Side-chain changes in a minibinder against a DUF3846 domain-containing protein

A tyrosine on one helix of this DUF3846 domain-containing protein lay where two helices of a 93-residue minibinder met the target, amid a largely nonpolar patch with charged borders. All structures and binding changes described here came from computational predictions, not from measurements.

Target sequence: MIHLFISDTGQAHFVATHDETLSALQTMVDGLIEYHPCVNALQGLDCWVNEEAGFRPEFFTNYVASYETNLPLRGSAVFSRSNEQGETIGLTDDDIKTITDLMDVSEGLAAPEYQKYLHNNRADKPDLSWIREFHDRRKEEYREANVLR

Starting binder sequence: NKSEESIEKLREFRADIQDPGDDPEDYEDVVKTLKDFLKNPDGNSPAKKLAKQLLKELEEEVEALKKGDAKDKYVIRDLIYDIIFFLYYLLRA

The two are predicted to dock like this:
């Protein structure tokens, strides 16, 4: 399944997951997840953020997430879709098209092209280490900037 | 088209700030460009309120840089990337 990751530093990525959706969402937001429904241009999608973002001084405002939820959300955000049972099912092809019409996603693929890529690479799990490295770098940069001697 | 010109100016600033400097004057042109963009007469939409908040956050960081209190010039770079991303989103939303 596919999700949209938007950092609090103005970068958007489609992220593929196969299993372990909760663990993947927690990695993408760097902590425990908090749910908010989208109500504007991404109406009908789920927005997932870090539930303790208010205690993370290195987190910036996530303006797309804040716009979509009408809440002051901070940190990385993940956008996805759930079924009627509340299970995460990932973005539909129509969702991916809507997103690519709204923003520049770093992988830059139209929905059919990105789905073909995932299909061709299905043998391997997507690697989330670059998101972990992003969050680790953000923490280090903030710590270095705020060291008082 | 004024919106297209504003986006093009912001893309140029994004390219220029990949290796951010310590001179606050380098970022004041970004602030001016954002202010001109926000003069667009689309009213008091919720999106415009968030864009004004974003501008206020940038102004606070640039002011901190002028006083030598800036926490990290990479914080300003990342904030400007976030600004450009969100303004581009608002033009399409």
């Amino acid at each position: 399944m596919i999700h949209l990751f938007i950092s609090d530093t103005g970068q958007a990525h489609f992220v593929a997951t196969h299993d372990e959706t909760l663990s993947a969402l927690q990695t993408m937001v760097d902590g425990l997840i908090e749910y908010h429904p989208c109500v504007n241009a991404l109406q009908g999608l789920d927005c997932w953020v870090n539930e303790e973002a208010g205690f993370r001084p290195e987190f910036f405002t996530n303006y797309v997430a804040s716009y979509e939820t009408n809440l002051p959300l901070r940190g990385s955000a993940v956008f996805s879709r759930s079924n009627e049972q509340g299970e995460t099912i990932g973005l539909t092809d129509d969702d991916i098209k809507t997103i690519t019409d709204l923003m520049d996603v770093s992988e830059g693929l139209a929905a059919p092209e990105y789905q073909k890529y995932l299909h061709n690479n299905r043998a391997d799990k997507p690697d989330l280490s670059w998101i972990r490295e992003f969050h680790d770098r953000r923490k280090e940069e903030y710590r270095e900037a705020n060291v008082l001697r | 088209n004024k919106s297209e010109e504003s986006i093009e100016k912001l893309r140029e600033f994004r390219a220029d700030i990949q290796d951010p400097g310590d001179d606050p004057e380098d970022y004041e042109d970004v602030v001016k460009t954002l202010k001109d963009f926000l003069k667009n007469p689309d009213g008091n939409s919720p999106a415009k309120k968030l864009a004004k908040q974003l501008l206020k956050e940038l102004e606070e960081e640039v002011e901190a840089l002028k006083k030598g209190d800036a926490k990290d010039k990479y914080v300003i770079r990342d904030l400007i990337y976030d600004i450009i991303f969100f303004l581009y989103y608002l033009l399409r939303a």

That tyrosine, target Tyr63, and nearby Tyr67 met binder helix 3, while helix 4 stretched from the target's Phe60 across Val64 to Leu102 and Asp104. Each variant was made from the best design so far, called the working design, and judged against it.

1. F85Y and Y88L changed binder helix 4. Phe85 had rested on target Ile6, Gly10, Ala12, Val64 and Met103, while Tyr88 had grazed Leu102 and Asp104. Computed for the pair was weaker binding. No reliable pose emerged. A hydroxyl may have been unwelcome in the nonpolar surroundings of position 85, but either change could have been responsible.

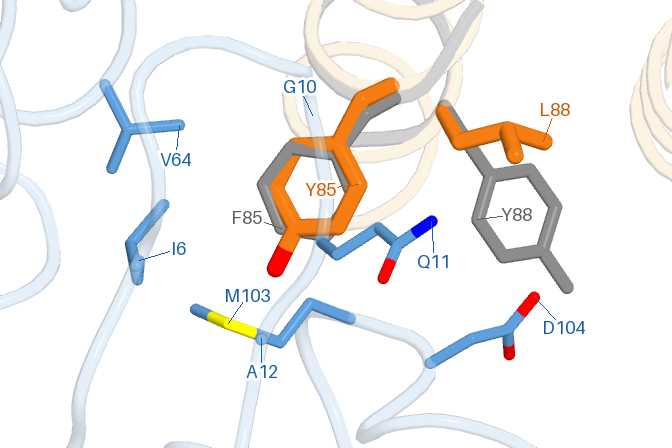
F85Y and Y88L near target Ile6, Val64, Met103 and Asp104, with old side chains gray, new ones orange and target residues blue. Throughout, dashed lines are the polar contacts of just the one model drawn; a bond that most other predictions lack is treated as absent in the text.

2. D78E and F86E also lay in helix 4. Asp78 had touched target Thr9 and sat near the like charge of Glu141; Phe86 had packed against Tyr63, Val64 and Tyr67. Carrying both, the binder was predicted to bind far worse. Its placement was uncertain, though burying a carboxylate among aromatic rings would plausibly be costly.

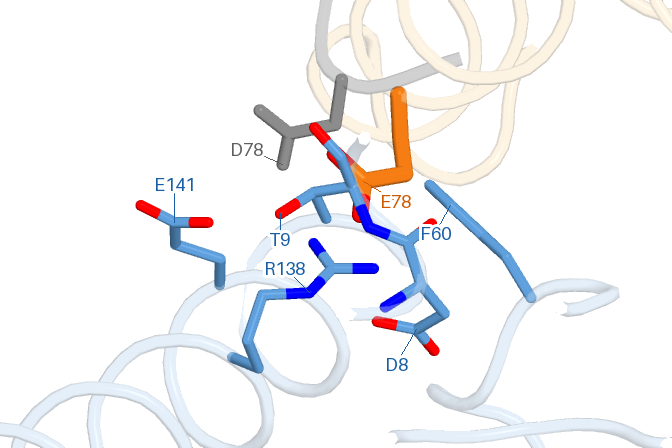
D78E, overlaid on the earlier pose, near target Thr9, Phe60, Arg138 and Glu141.

3. D78S and F86Y revisited the contacts with target Thr9 and the Tyr63 patch. Their predicted effect on binding was a large reduction, again without a dependable pose. Position 86 might not tolerate even an added hydroxyl, but both variants also removed Asp78, leaving the cause unresolved.

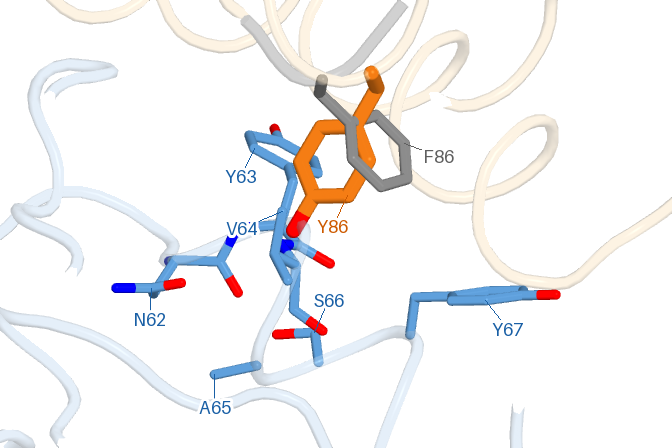
F86Y, overlaid on the earlier pose, near target Tyr63, Val64 and Tyr67.

4. V75L and Y81N altered helix 4, where Val75 had packed on target Phe60 and Tyr81 had brushed Thr9 and Gly10. The calculation gave tighter binding, and this variant became the working design. Both new residues kept much the same contacts, and binder Arg11 gained a salt bridge to target Asp104. Leucine may have fitted the phenyl ring better, or asparagine relieved crowding; the contacts did not decide between them.

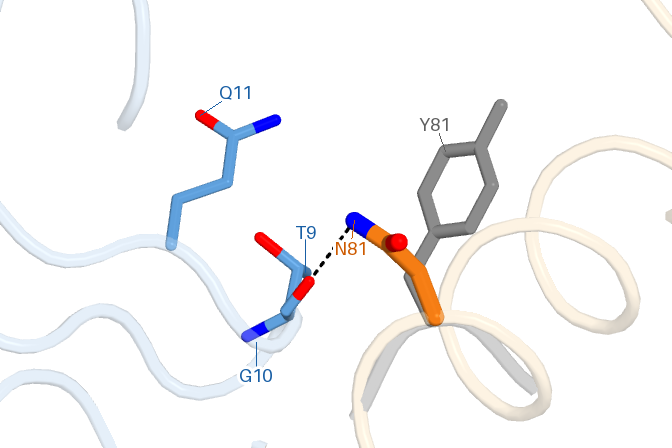
Y81N beside target Thr9, Gly10 and Gln11.

5. E57D shortened a helix 3 residue that had hydrogen-bonded to target Tyr63. D82F replaced a helix 4 aspartate that had touched Thr9 and bonded to the Gly10 backbone. With these, the binder was predicted to bind far better, and both were carried forward. Asp57 made no lasting contact, but Phe82 nestled among target Asp8, Thr9, Gly10, Phe60, Asn62, Tyr63 and Val64. Binder Arg14, Gln18 and Tyr74 gained polar bonds to Asp104, Gln11 and Arg137, respectively. Filling a partly aromatic pocket with a ring in place of a charge was the likely benefit.

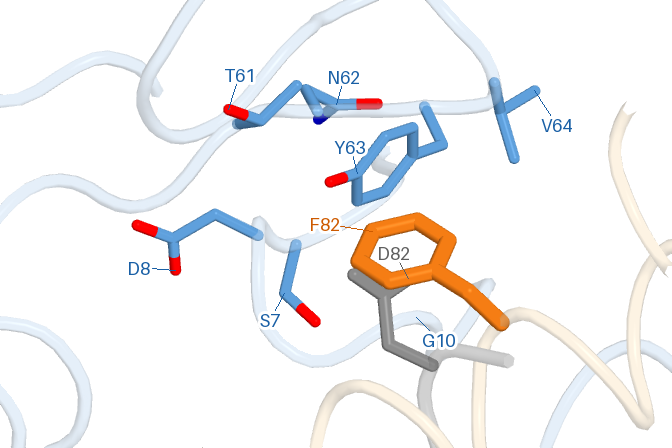
D82F among target Asp8, Gly10, Asn62, Tyr63 and Val64.

6. L79E and R92K changed helix 4. Leu79 had scarcely reached target Phe60, while Arg92 had packed on Leu102 and hydrogen-bonded to the backbone of Thr100 and Asp101. The modelled effect was a large reduction in binding. Glu79 now pressed on Phe60, and Lys92 kept only Leu102. A charge against the ring or the lost backbone bonds could have explained the result.

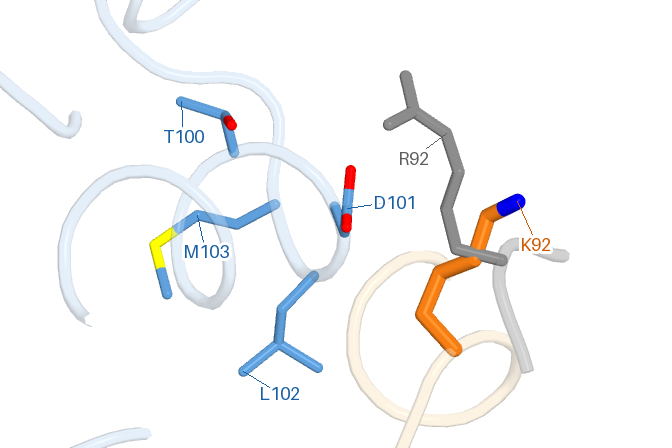
R92K beside target Thr100, Asp101, Leu102 and Met103.

7. P41G, in a loop, and D57E, in helix 3, replaced residues with no lasting target contact. Computed binding was essentially unaltered, and the working design stayed. Glu57 regained its hydrogen bond to target Tyr63, while binder Ala47 and Leu50 lost some tyrosine packing. The bond apparently offered little net benefit, which pointed to Phe82 as the main contributor in variant 5.

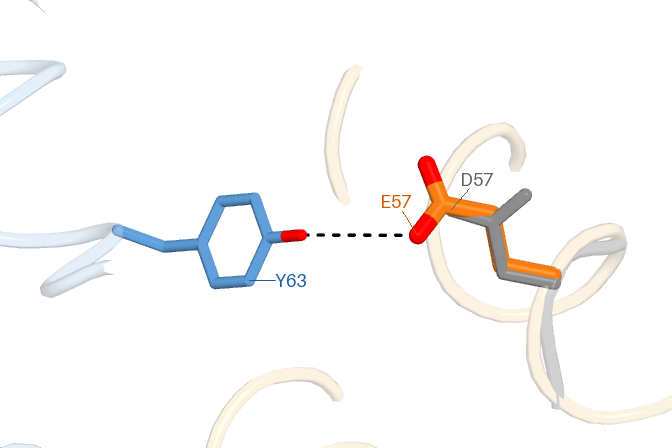
D57E beside target Tyr63.

8. P46M replaced a helix 3 proline at the fringe of target Tyr67. D78G removed a side chain that, in the working design, touched Thr9 and Phe60 and formed a salt bridge with Arg138. This binder was predicted to bind far worse. Met46 packed on Tyr67, but Gly78 only skimmed Thr9. Losing the ion pair and placing flexible glycine in a helix probably outweighed the added packing.

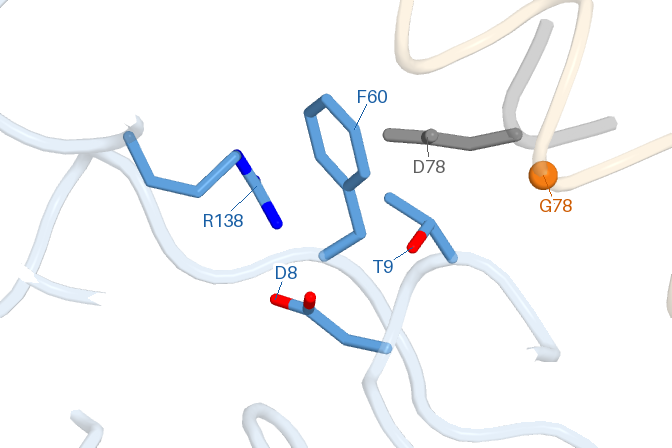
D78G near target Thr9, Phe60 and Arg138.

9. Q53E changed a helix 3 residue with no steady target contact, and R92K again replaced the arginine bonded to the target backbone near Leu102. The predicted effect was about neutral, and neither was retained. Lys92 bonded to the backbone of Thr100 and Met103 and packed on Asp101 and Leu102. Lysine could evidently serve here, making L79E the likelier liability in variant 6.

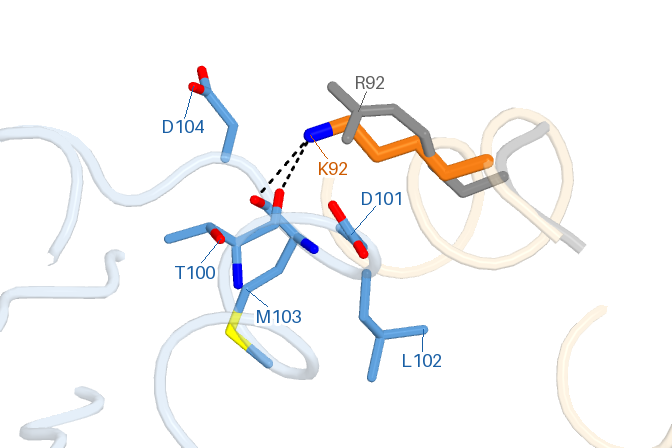
R92K alongside target residues Thr100 to Asp104.

10. D57E lengthened the noncontacting Asp57, and F82G removed the ring lodged between target Thr9, Phe60 and Tyr63. Much weaker binding was computed. Glu57 bonded to Tyr63 again, but Gly82 hardly reached the pocket walls. Since D57E had been tolerated in variant 7, the emptied pocket, perhaps with a loosened helix, was the probable cause.

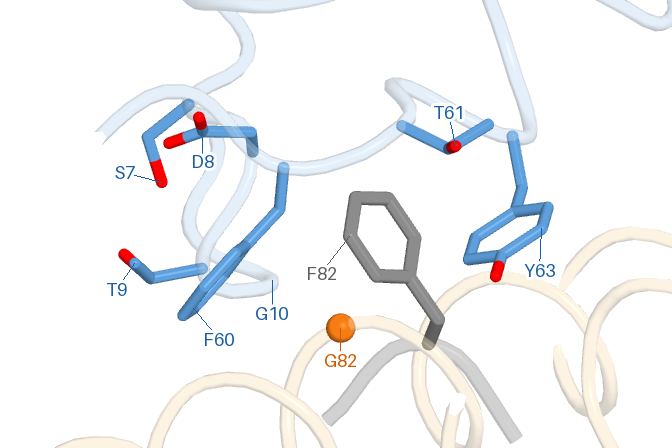
F82G near target Thr9, Gly10, Phe60 and Tyr63.

11. D69N and A93Q changed loop residues that made no persistent target contact. Carrying them, the binder was predicted to bind like the working design, which was kept. Neither new side chain engaged the target. Binder Gln18 lost its bond to Gln11 and Lys71 its packing on Leu148, suggesting that these outlying contacts mattered little.

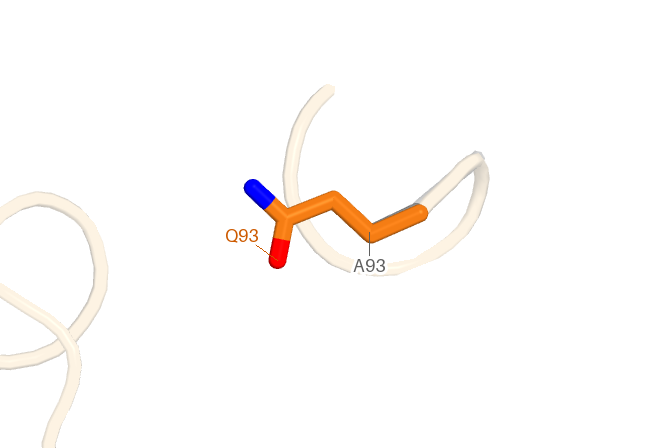
A93Q, with no target residue close enough to be drawn.

12. L75Q and R77Q lay in helix 4. Leu75 had packed on target Phe60; Arg77 had paired with Glu141, despite the nearby positive charge of Arg138. The effect on modelled binding was a reduction. Gln75 still met Phe60, but Gln77 had no steady partner. A more polar contact with the ring and the missing salt bridge may both have contributed.

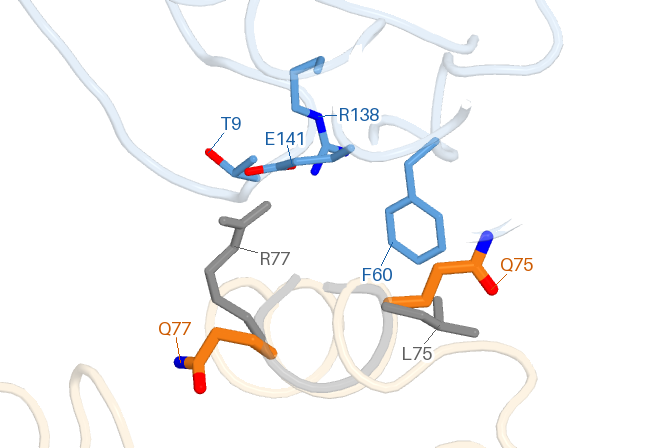
R77Q and L75Q near target Phe60, Arg138 and Glu141.

13. R11K replaced a helix 1 arginine paired with target Asp104. Y74P replaced a helix 4 tyrosine that had hydrogen-bonded to Arg137 and Glu144 and packed on Glu141 and Glu144. The computation indicated far weaker binding. Neither replacement held a target contact. Both edges of the interface thus lost polar bonds, and proline may also have distorted the helix.

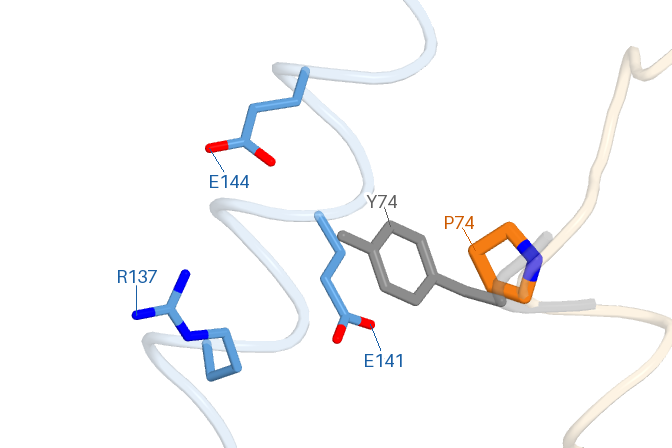
Y74P near target Arg137, Glu141 and Glu144.

14. P46Y and Y74R replaced the proline grazing target Tyr67 and the tyrosine lying against Glu141 and Glu144. The resulting binder was expected to bind far worse. Tyr46 remained marginal, and Arg74 made only glancing contact with Glu141. Together with variant 13, this suggested that tyrosine's flat ring and hydroxyl suited this target helix in a way that positive charge could not replace.

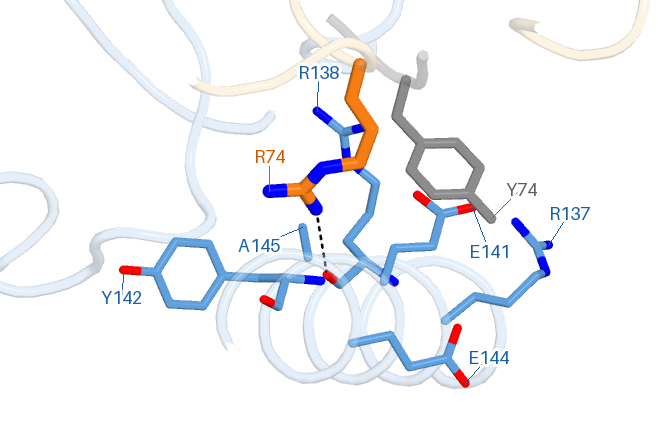
Y74R near target Arg137, Arg138, Glu141 and Glu144.

15. R77F and R92K replaced the arginines that had engaged target Glu141 and the backbone near Leu102. Their predicted effect was a large reduction in binding. Phe77 found no stable partner, whereas Lys92 packed on Leu102 and bonded to the Met103 backbone. Given the tolerance for R92K in variant 9, exchanging a salt bridge for an unpartnered ring seemed the greater cost.

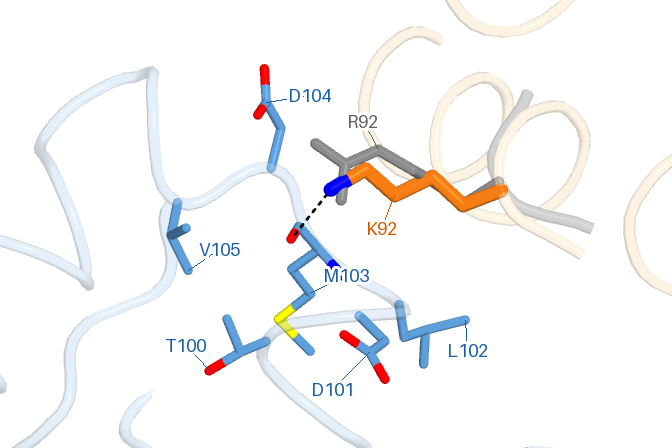
R92K near target Thr100, Leu102, Met103 and Asp104.

16. R77K replaced the partner of target Glu141, and Y88E a tyrosine that now packed on and hydrogen-bonded to Asp104. Computed for these was much weaker binding. Lys77 kept the charge but not the salt bridge. Glu88 set a negative charge beside Asp104, whose bridges to binder Arg11 and Arg14 disappeared. Repulsion probably disrupted that cluster, although R77K may have added to the loss.

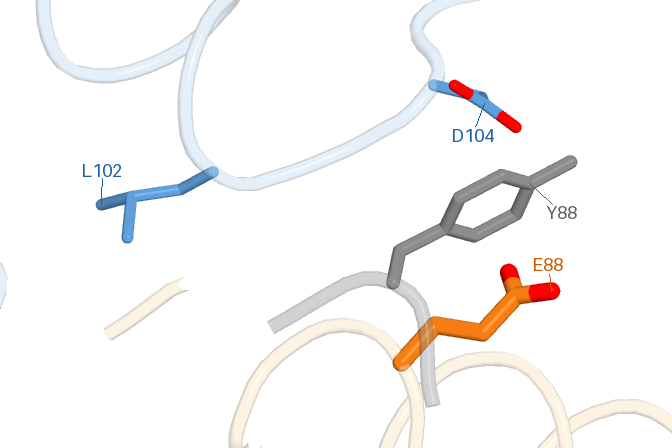
Y88E beside target Leu102 and Asp104.

17. Q18R replaced a helix 1 glutamine bonded to target Gln11, and F82I the ring in the pocket beside Phe60. Carrying both, the binder was predicted to bind worse. Arg18 made no lasting contact. Ile82 kept Asp8, Thr9, Phe60 and Tyr63 but missed Gly10, Asn62 and Val64. Because the Gln18 bond had vanished harmlessly in variants 7 and 11, incomplete filling of the pocket was the likelier explanation.

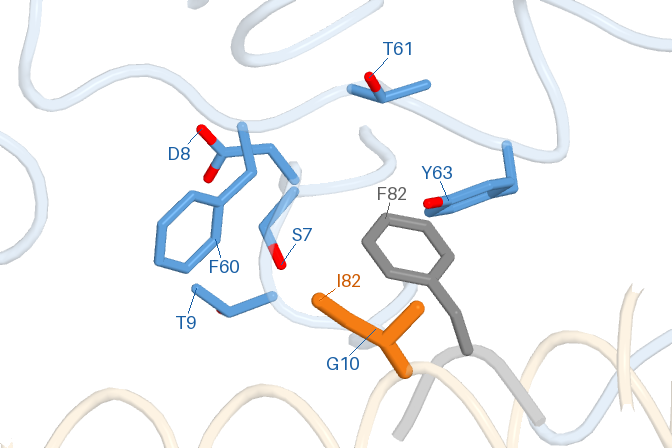
F82I among target Asp8, Thr9, Phe60 and Tyr63.

The best design overall was variant 5, carrying E57D, V75L, Y81N and D82F. It had a confidently modelled interface and was predicted to bind far better than the starting binder.

Final binder sequence: NKSEESIEKLREFRADIQDPGDDPEDYEDVVKTLKDFLKNPDGNSPAKKLAKQLLKDLEEEVEALKKGDAKDKYLIRDLINFIIFFLYYLLRA

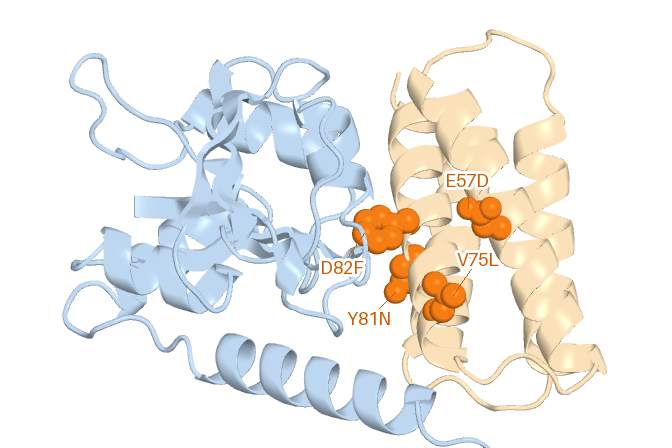
The final complex, with the target pale blue, the binder pale orange and side chains that differ from the start as orange spheres.

The predictions favored a nonpolar center on binder helix 4. The clearest preference was for phenylalanine at position 82, filling the pocket between target Thr9, Phe60, Tyr63 and Val64. Around it, Leu75 covered target Phe60, Phe85 met Ile6, Val64 and Met103, and Phe86 and Tyr89 lay against Tyr67.

At the edges, the predictions favored complementary polar groups: binder Tyr74 for target Arg137 and Glu144, Arg77 for Glu141, Asp78 for Arg138, and Arg11, Arg14 and Tyr88 around Asp104. Position 92 appeared to accept arginine or lysine. The changes to avoid were small side chains at 82, polar groups at 85 or 86, acids at 79 or 88, and replacements of Tyr74, Arg77 or Asp78. Since every variant paired two changes, these individual preferences remained inferences.